Substitutions in a nanobody directed at a Spirochaetales PIN domain-containing protein

Target sequence: MIAVIDVSSAAQILLQTPKKEKFETALRKAKLILSPDLYVSELSNTLWKFCTKKIYSEAECLRFVEDGLGYIDSFTDSKELWKEAFGEAVKNKHPVYDMLYAVLARRNDGILITNDGDLAKICEKLSIKYCF

Starting nanobody (VHH): QVQLVESGGGLVQAGGSLRLSCAASGSIFSDYNMGWYRQAPGKERELVAAILVGDDRRYYADSVKGRFTISRDNAKNTVYLQMNSLKPEDTAVYYCAAMRPGRRLGYWGQGTQVTVSS

A model of the two together, with the target as the first chain:
């Protein structure tokens, strides 16, 4: 099974929340793990917020970013995804950013691993497999 | 200790075809995703195609879908990449790789140059 993971679910694993086990199990079942290149920027920014709020040290946040990047076997260039993602974003009134993850999963007949409830509902409508 | 040796690279005109081969030494086919990566000058190495361990499911990058076909011959311990309808943007060094799922442990070949002229 090919999986696509977004930052919302990756953060649950990295920060060891109660949802960690569910998402970690889905990753372990995957034979190939993909994400859009946006994942790098989103993950970095999410951990930067924890660092600036002093919830974690700079060193800890850098380690979390490195670990979260290490989950991904291959990043897909947004230039390959943007047109399909834009079309779905218009149809579903949902941000293009999130649709990049969903369309990548659909293109690969894969599962989207997400902690975003609105994105999960869109996956249901679009018959895209998901773990929420 | 595994060695991967690529062959079949070269110069080809746009629209042409090329077949890459990767001969593996050692007993690894059943435990690894076998795949092809490429790296163009100034760019990061990207996964182009893979045969996934277990179920022989095949993955292709969107930029090569419909043009490239990955296959393997278990008797010869060899993986192939058939590249059709080649474009100048396919120009890169192509690397064979064997990668364990989830563990990131892997073996790499030394690469073979593919150059597609206009």
């Amino acid at each position: 099974m090919i999986a696509v993971i977004d930052v919302s679910s990756a953060a649950q694993i990295l920060l060891q929340t109660p949802k960690k086990e569910k998402f970690e199990t889905a990753l372990r079942k995957a034979k190939l793990i993909l994400s859009p290149d946006l994942y790098v920027s989103e993950l970095s920014n999410t951990l930067w917020k924890f660092c600036t709020k002093k919830i974690y040290s700079e060193a800890e946040c850098l380690r979390f970013v490195e670990d979260g990047l290490g989950y991904i076997d291959s990043f897909t260039d947004s230039k390959e995804l943007w047109k399909e993602a834009f079309g779905e974003a218009v149809k579903n009134k949902h941000p293009v950013y999130d649709m990049l993850y969903a369309v990548l999963a659909r293109r690969n007949d894969g599962i989207l691993i997400t902690n975003d409830g609105d994105l999960a509902k869109i996956c249901e409508k679009l018959s895209i497999k998901y773990c929420f | 200790q595994v060695q991967l040796v690529e062959s079949g690279g070269g110069l080809v005109q746009a629209g042409g075809s090329l077949r890459l081969s990767c001969a593996a030494s050692g007993s690894i086919f059943s435990d690894y995703n076998m795949g092809w990566y490429r790296q163009a000058p100034g760019k990061e190495r990207e996964l182009v195609a893979a045969i996934l361990v277990g179920d022989d499911r095949r993955y292709y990058a969107d930029s090569v879908k419909g043009r490239f076909t990955i296959s393997r011959d278990n008797a010869k311990n060899t993986v192939y990449l058939q590249m059709n309808s080649l474009k100048p943007e396919d120009t890169a060094v192509y690397y064979c790789a064997a990668m364990r799922p989830g563990r990131r442990l892997g073996y790499w070949g030394q690469g073979t140059q593919v150059t597609v002229s206009s």

The site centers on target K31 and the adjoining strand, and residues are numbered sequentially along each chain, not by an antibody scheme. Binder N33 and V53 hydrogen-bond to K31, while D55 forms a salt bridge with it. Binder L47, L52 and Y59 cover a largely hydrophobic patch formed by target I2, L32, L34 and S74, and binder D62 pairs with target R107. All structures and binding effects described here are computed, not measured.

The first step gives the R104L variant, which is dropped because it is predicted to bind worse than the starting design. R104, in CDR3, hydrogen-bonds to the backbone of target G70. A leucine side chain cannot donate that bond, which may be why the variant finds no reliable placement on the target.

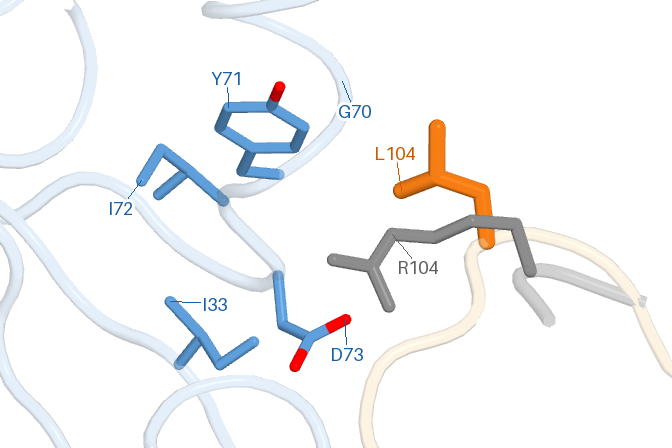
R104L beside target G70, Y71 and D73, with the old side chain in gray, the new one in orange and target residues in blue. In every panel, a dashed line is a polar contact in that particular model; some don't hold up in repeat predictions, and the text doesn't count them.

Y59V renders the binder far less potent in the prediction and is set aside. The CDR2 tyrosine lies against target L32 and L34, whereas the valine variant has no well-defined bound structure. Valine is hydrophobic but probably too short to cover these leucines.

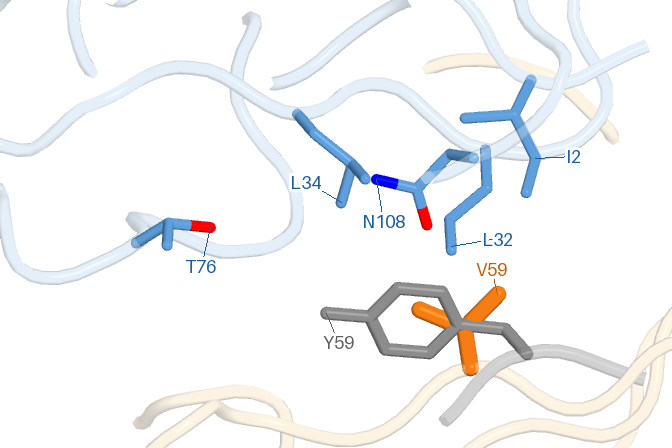
Y59V with target I2, L32 and L34.

Binding is next evaluated for G102F, which helps in the model and becomes part of the working design. The CDR3 glycine makes no persistent contact, but phenylalanine nestles among target E24, L27, R28, I33 and Y71. The ring likely fills unused space, meeting both hydrophobic side chains and the aliphatic stems of charged ones.

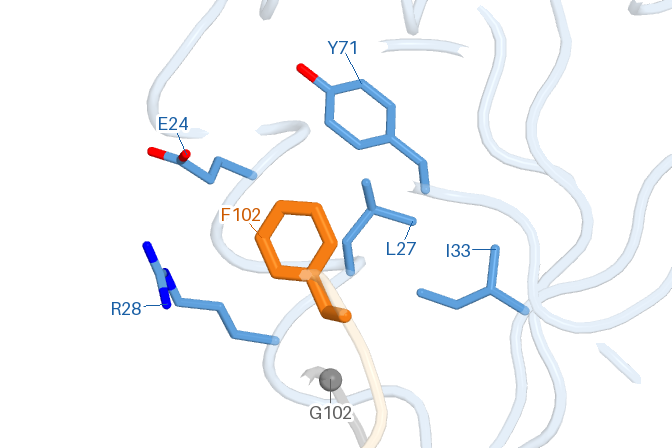
G102F with target E24, L27, R28, I33 and Y71.

Here M99I keeps predicted binding about steady, and the working design retains methionine. Neither side chain at this CDR3 position engages the target consistently, in keeping with the neutral result.

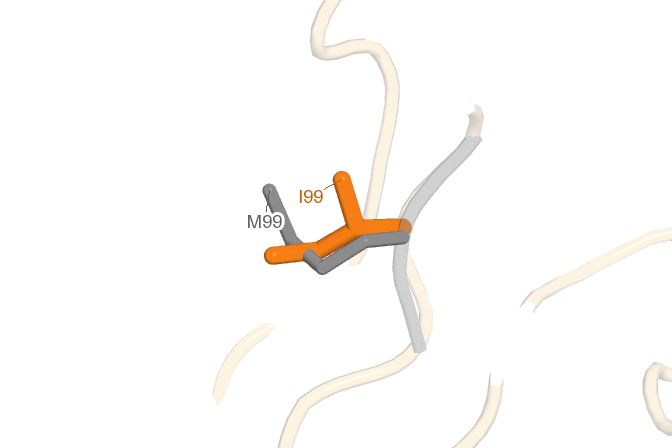
M99I, with no target residue close enough to be drawn.

The L52Y/R57Q/F102W variant is predicted to bind far worse and is discarded. In the working design, CDR2 residue L52 rests on target I2, K31 and L32, and R57 touches I2 and hydrogen-bonds to the N108 backbone. The variant cannot be placed with confidence. Bulkier rings at 52 and 102 could crowd the interface, and glutamine lacks the reach of arginine, but these effects cannot be separated.

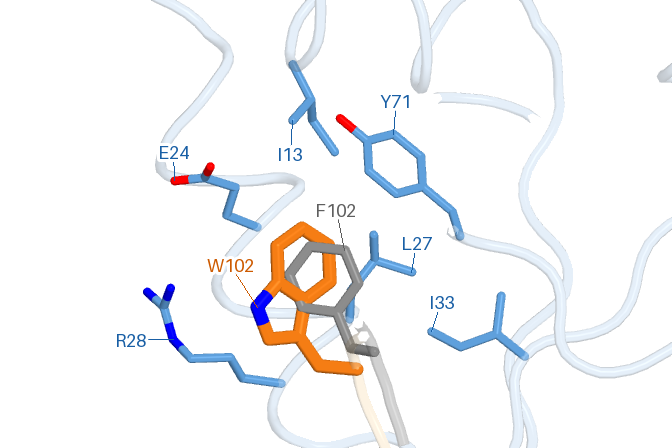
F102W with target E24, L27, R28 and Y71.

R100G leaves the binder neither more nor less potent by prediction and is not carried forward. Neither arginine nor glycine has a lasting target contact at this CDR3 position. Neighboring P101 loses its contact with target K31, at no evident cost.

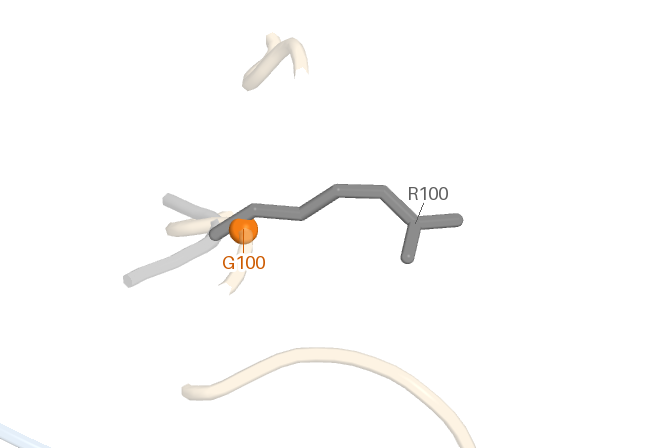
R100G, with no target residue near enough to be shown.

The next step tests F102T, which hurts predicted binding, so phenylalanine stays. Threonine still touches target R28 but gives up E24, L27, I33 and Y71. Binder R104 gains contacts with target G70 and Y71, including a hydrogen bond to the Y71 backbone, yet these apparently do not make up for the missing ring.

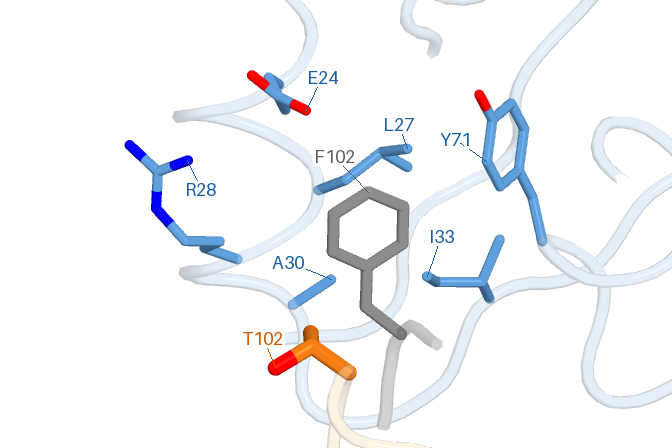
F102T with target E24, L27, R28, I33 and Y71.

R57F lowers computed binding sharply and is rejected. Phenylalanine might in principle lie against target I2 as arginine does, but it cannot hydrogen-bond to the N108 backbone. No dependable complex emerges, suggesting that hydrophobic bulk is a poor replacement for a long, flexible donor.

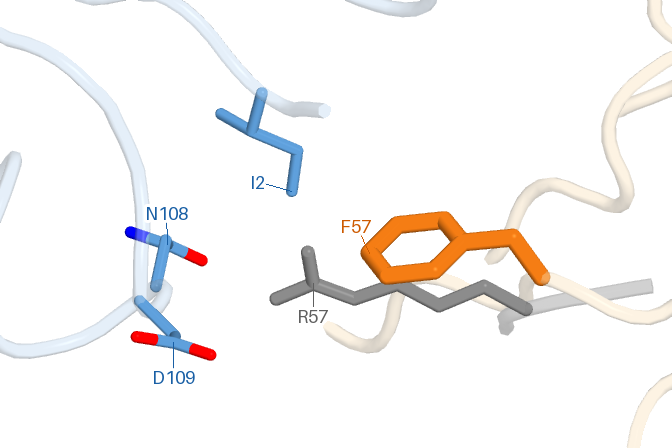
R57F with target I2, N108 and D109.

The G54Q/Y59N/R103T variant is dropped, with far worse predicted binding. In the working design, CDR2 residue G54 only grazes target K31, Y59 covers L32 and L34, and CDR3 residue R103 forms a salt bridge with E24 while leaning on Y71. The substitutions add bulk near K31, remove an aromatic ring and delete a charge. The variant's position on the target is uncertain, and no single change can be blamed.

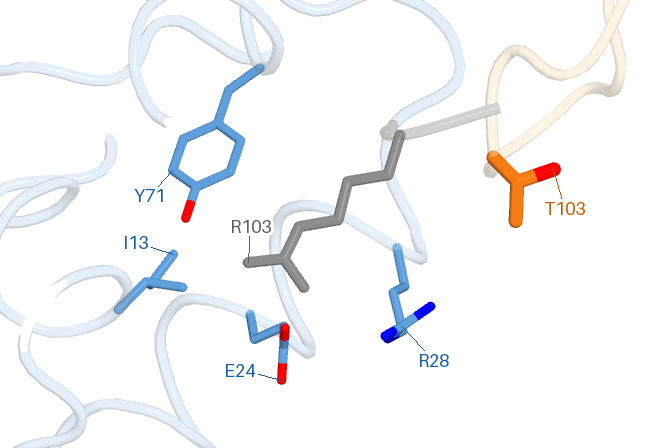
R103T with target E24, R28 and Y71, the variant being laid onto the earlier design's pose.

D31E/N33T/M99I renders the binder more potent in the model, and all three substitutions enter the working design. In CDR1, binder residue 31 has no regular contact before or after, and T33 preserves the hydrogen bond that asparagine made to the target K31 backbone. I99 now brushes target L32 and D73, and framework Y37 gains a hydrogen bond to the D73 backbone, although F102 loses touch with I33. A small shift in fit may explain the gain. M99I was neutral alone, and the credit cannot be assigned to any one substitution.

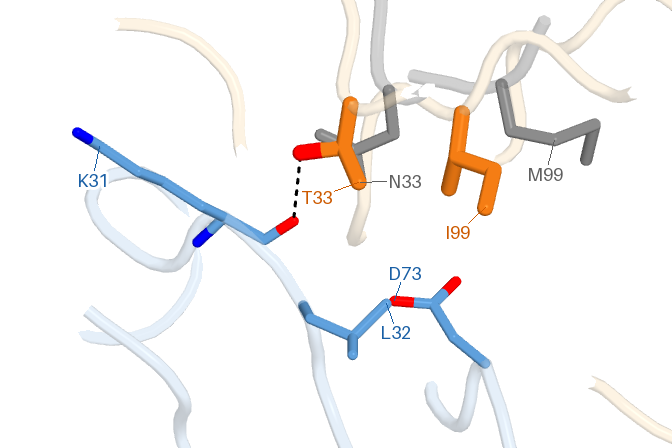
N33T and M99I with target K31, L32 and D73.

Binding is then evaluated for P101G, which helps in the prediction and is retained. The CDR3 proline has by now come to lie against target K31, L32, I33 and D73, and glycine keeps none of these contacts. Binder R103, however, gains a salt bridge to target E24 in the new structure. A more flexible loop may position its other side chains better, outweighing the lost packing.

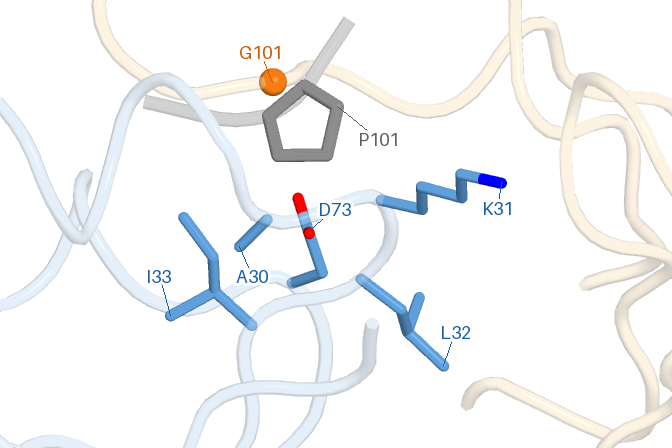
P101G with target K31, L32, I33 and D73.

Here R57K/Y59N/F102M lowers predicted binding greatly, and the working design is unchanged. Lysine keeps the positive charge but loses the hydrogen bond to the target N108 backbone. N59 hydrogen-bonds to N108 and still touches L32, but no longer reaches L34. M102 meets the same target residues as phenylalanine, while the salt bridge from binder R103 to E24 disappears. Several losses coincide, so their shares are unknown.

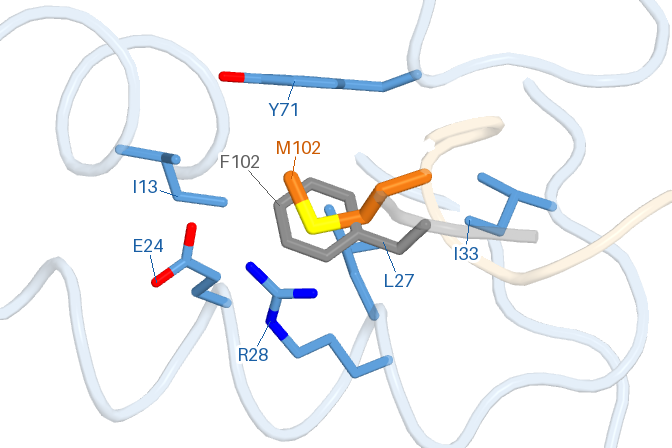
F102M with target E24, L27, R28 and Y71.

The S30N variant is predicted to bind worse and is not kept. This CDR1 position has no stable target contact with either side chain, so the contacts do not explain the decline.

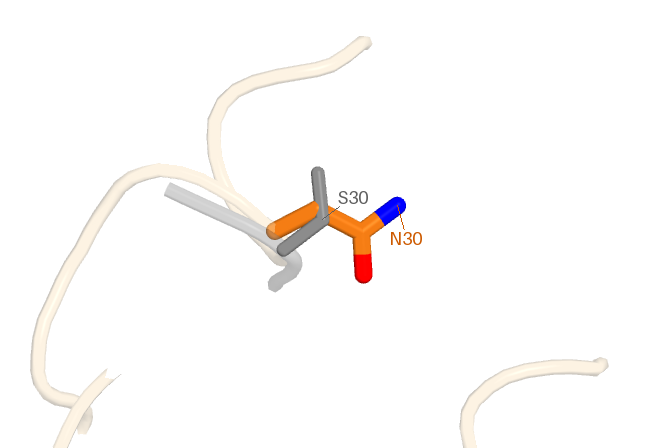
S30N, with no target residue within drawing range.

R57S renders the binder less potent in the calculation, and arginine remains. Serine is evidently too short to reach the target N108 backbone, and the nearby salt bridge between binder D55 and target K31 is also lost. R57 may therefore help hold CDR2 in place as well as making its own bond.

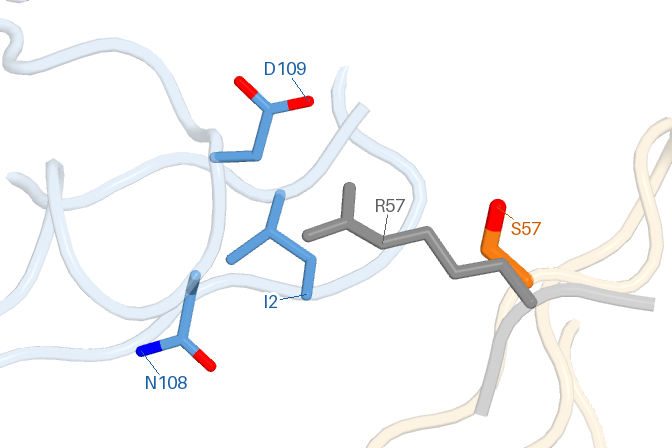
R57S with target I2, N108 and D109.

A further step evaluates Y59P, which hurts predicted binding severely and is discarded. The tyrosine's packing against target L32 and L34 gives way to an unresolved binding mode. Like valine, proline lacks the ring's reach, and it may also distort the binder's backbone.

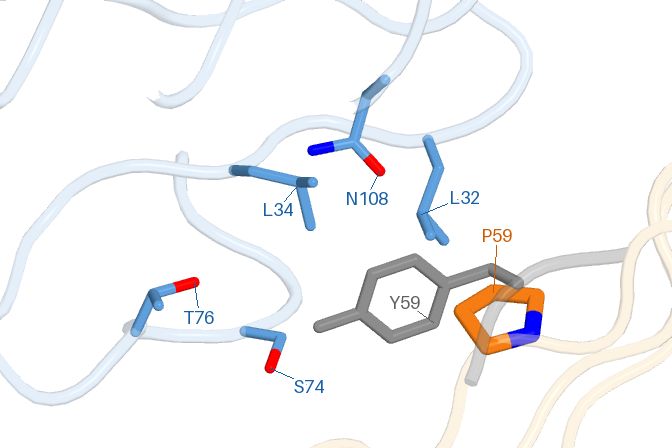
Y59P with target L32, L34 and N108.

T33A/D55N/F102L lowers modelled binding steeply and is left out. Alanine lacks the hydroxyl available to bond with the target K31 backbone, asparagine lacks the charge that pairs with the K31 side chain, and leucine offers less surface to E24, L27, R28 and Y71. No trustworthy arrangement is found, and any of these changes could contribute.

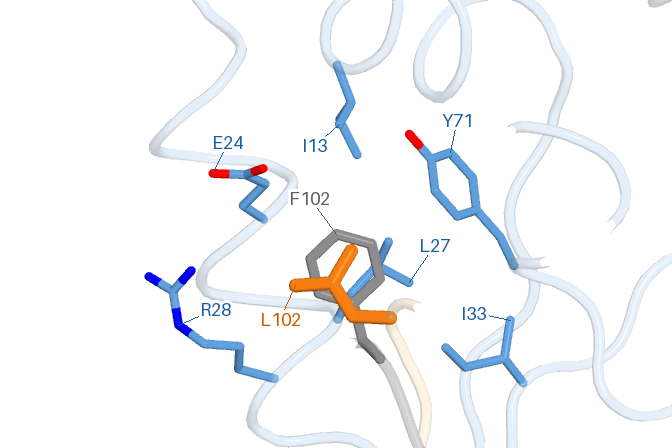
F102L with target E24, L27, R28 and Y71.

The best design overall carries D31E/N33T/M99I/P101G/G102F. It has a confidently modelled interface and is predicted to bind far better than the starting nanobody.

Final sequence: QVQLVESGGGLVQAGGSLRLSCAASGSIFSEYTMGWYRQAPGKERELVAAILVGDDRRYYADSVKGRFTISRDNAKNTVYLQMNSLKPEDTAVYYCAAIRGFRRLGYWGQGTQVTVSS

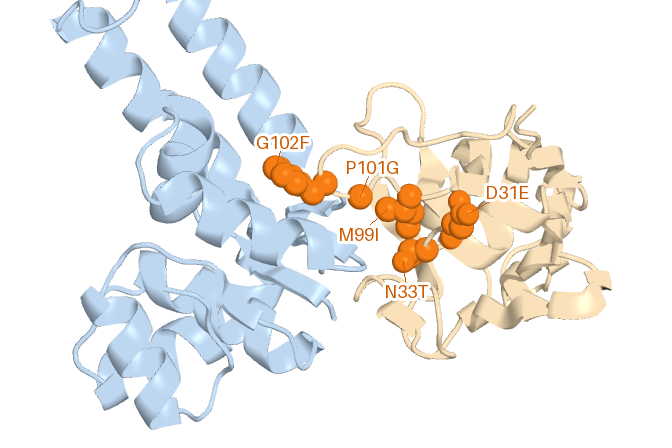
The final complex, with the target in pale blue, the binder in pale orange and side chains that differ from the start as orange spheres.

The predictions favor a binder with an aromatic side chain at 102, specifically phenylalanine, against target E24, L27, R28 and Y71. They also favor tyrosine at 59 over target L32 and L34, and arginine at 57 reaching the N108 backbone. Glycine is preferred to proline at 101, with R103 pairing with target E24. The best design also holds target K31 through T33, V53 and the acidic D55, covers L32 with L47, L52 and I99, bonds Y37 to the D73 backbone and pairs D62 with R107, although these contributions are not individually established.

The changes to avoid, by the same predictions, are short side chains at 57, 59 and 102, phenylalanine at 57, leucine at 104 and asparagine at 30. Position 100 appears tolerant of glycine. Tryptophan, methionine and leucine at 102 occur only in unfavorable combinations, so their own effects remain open.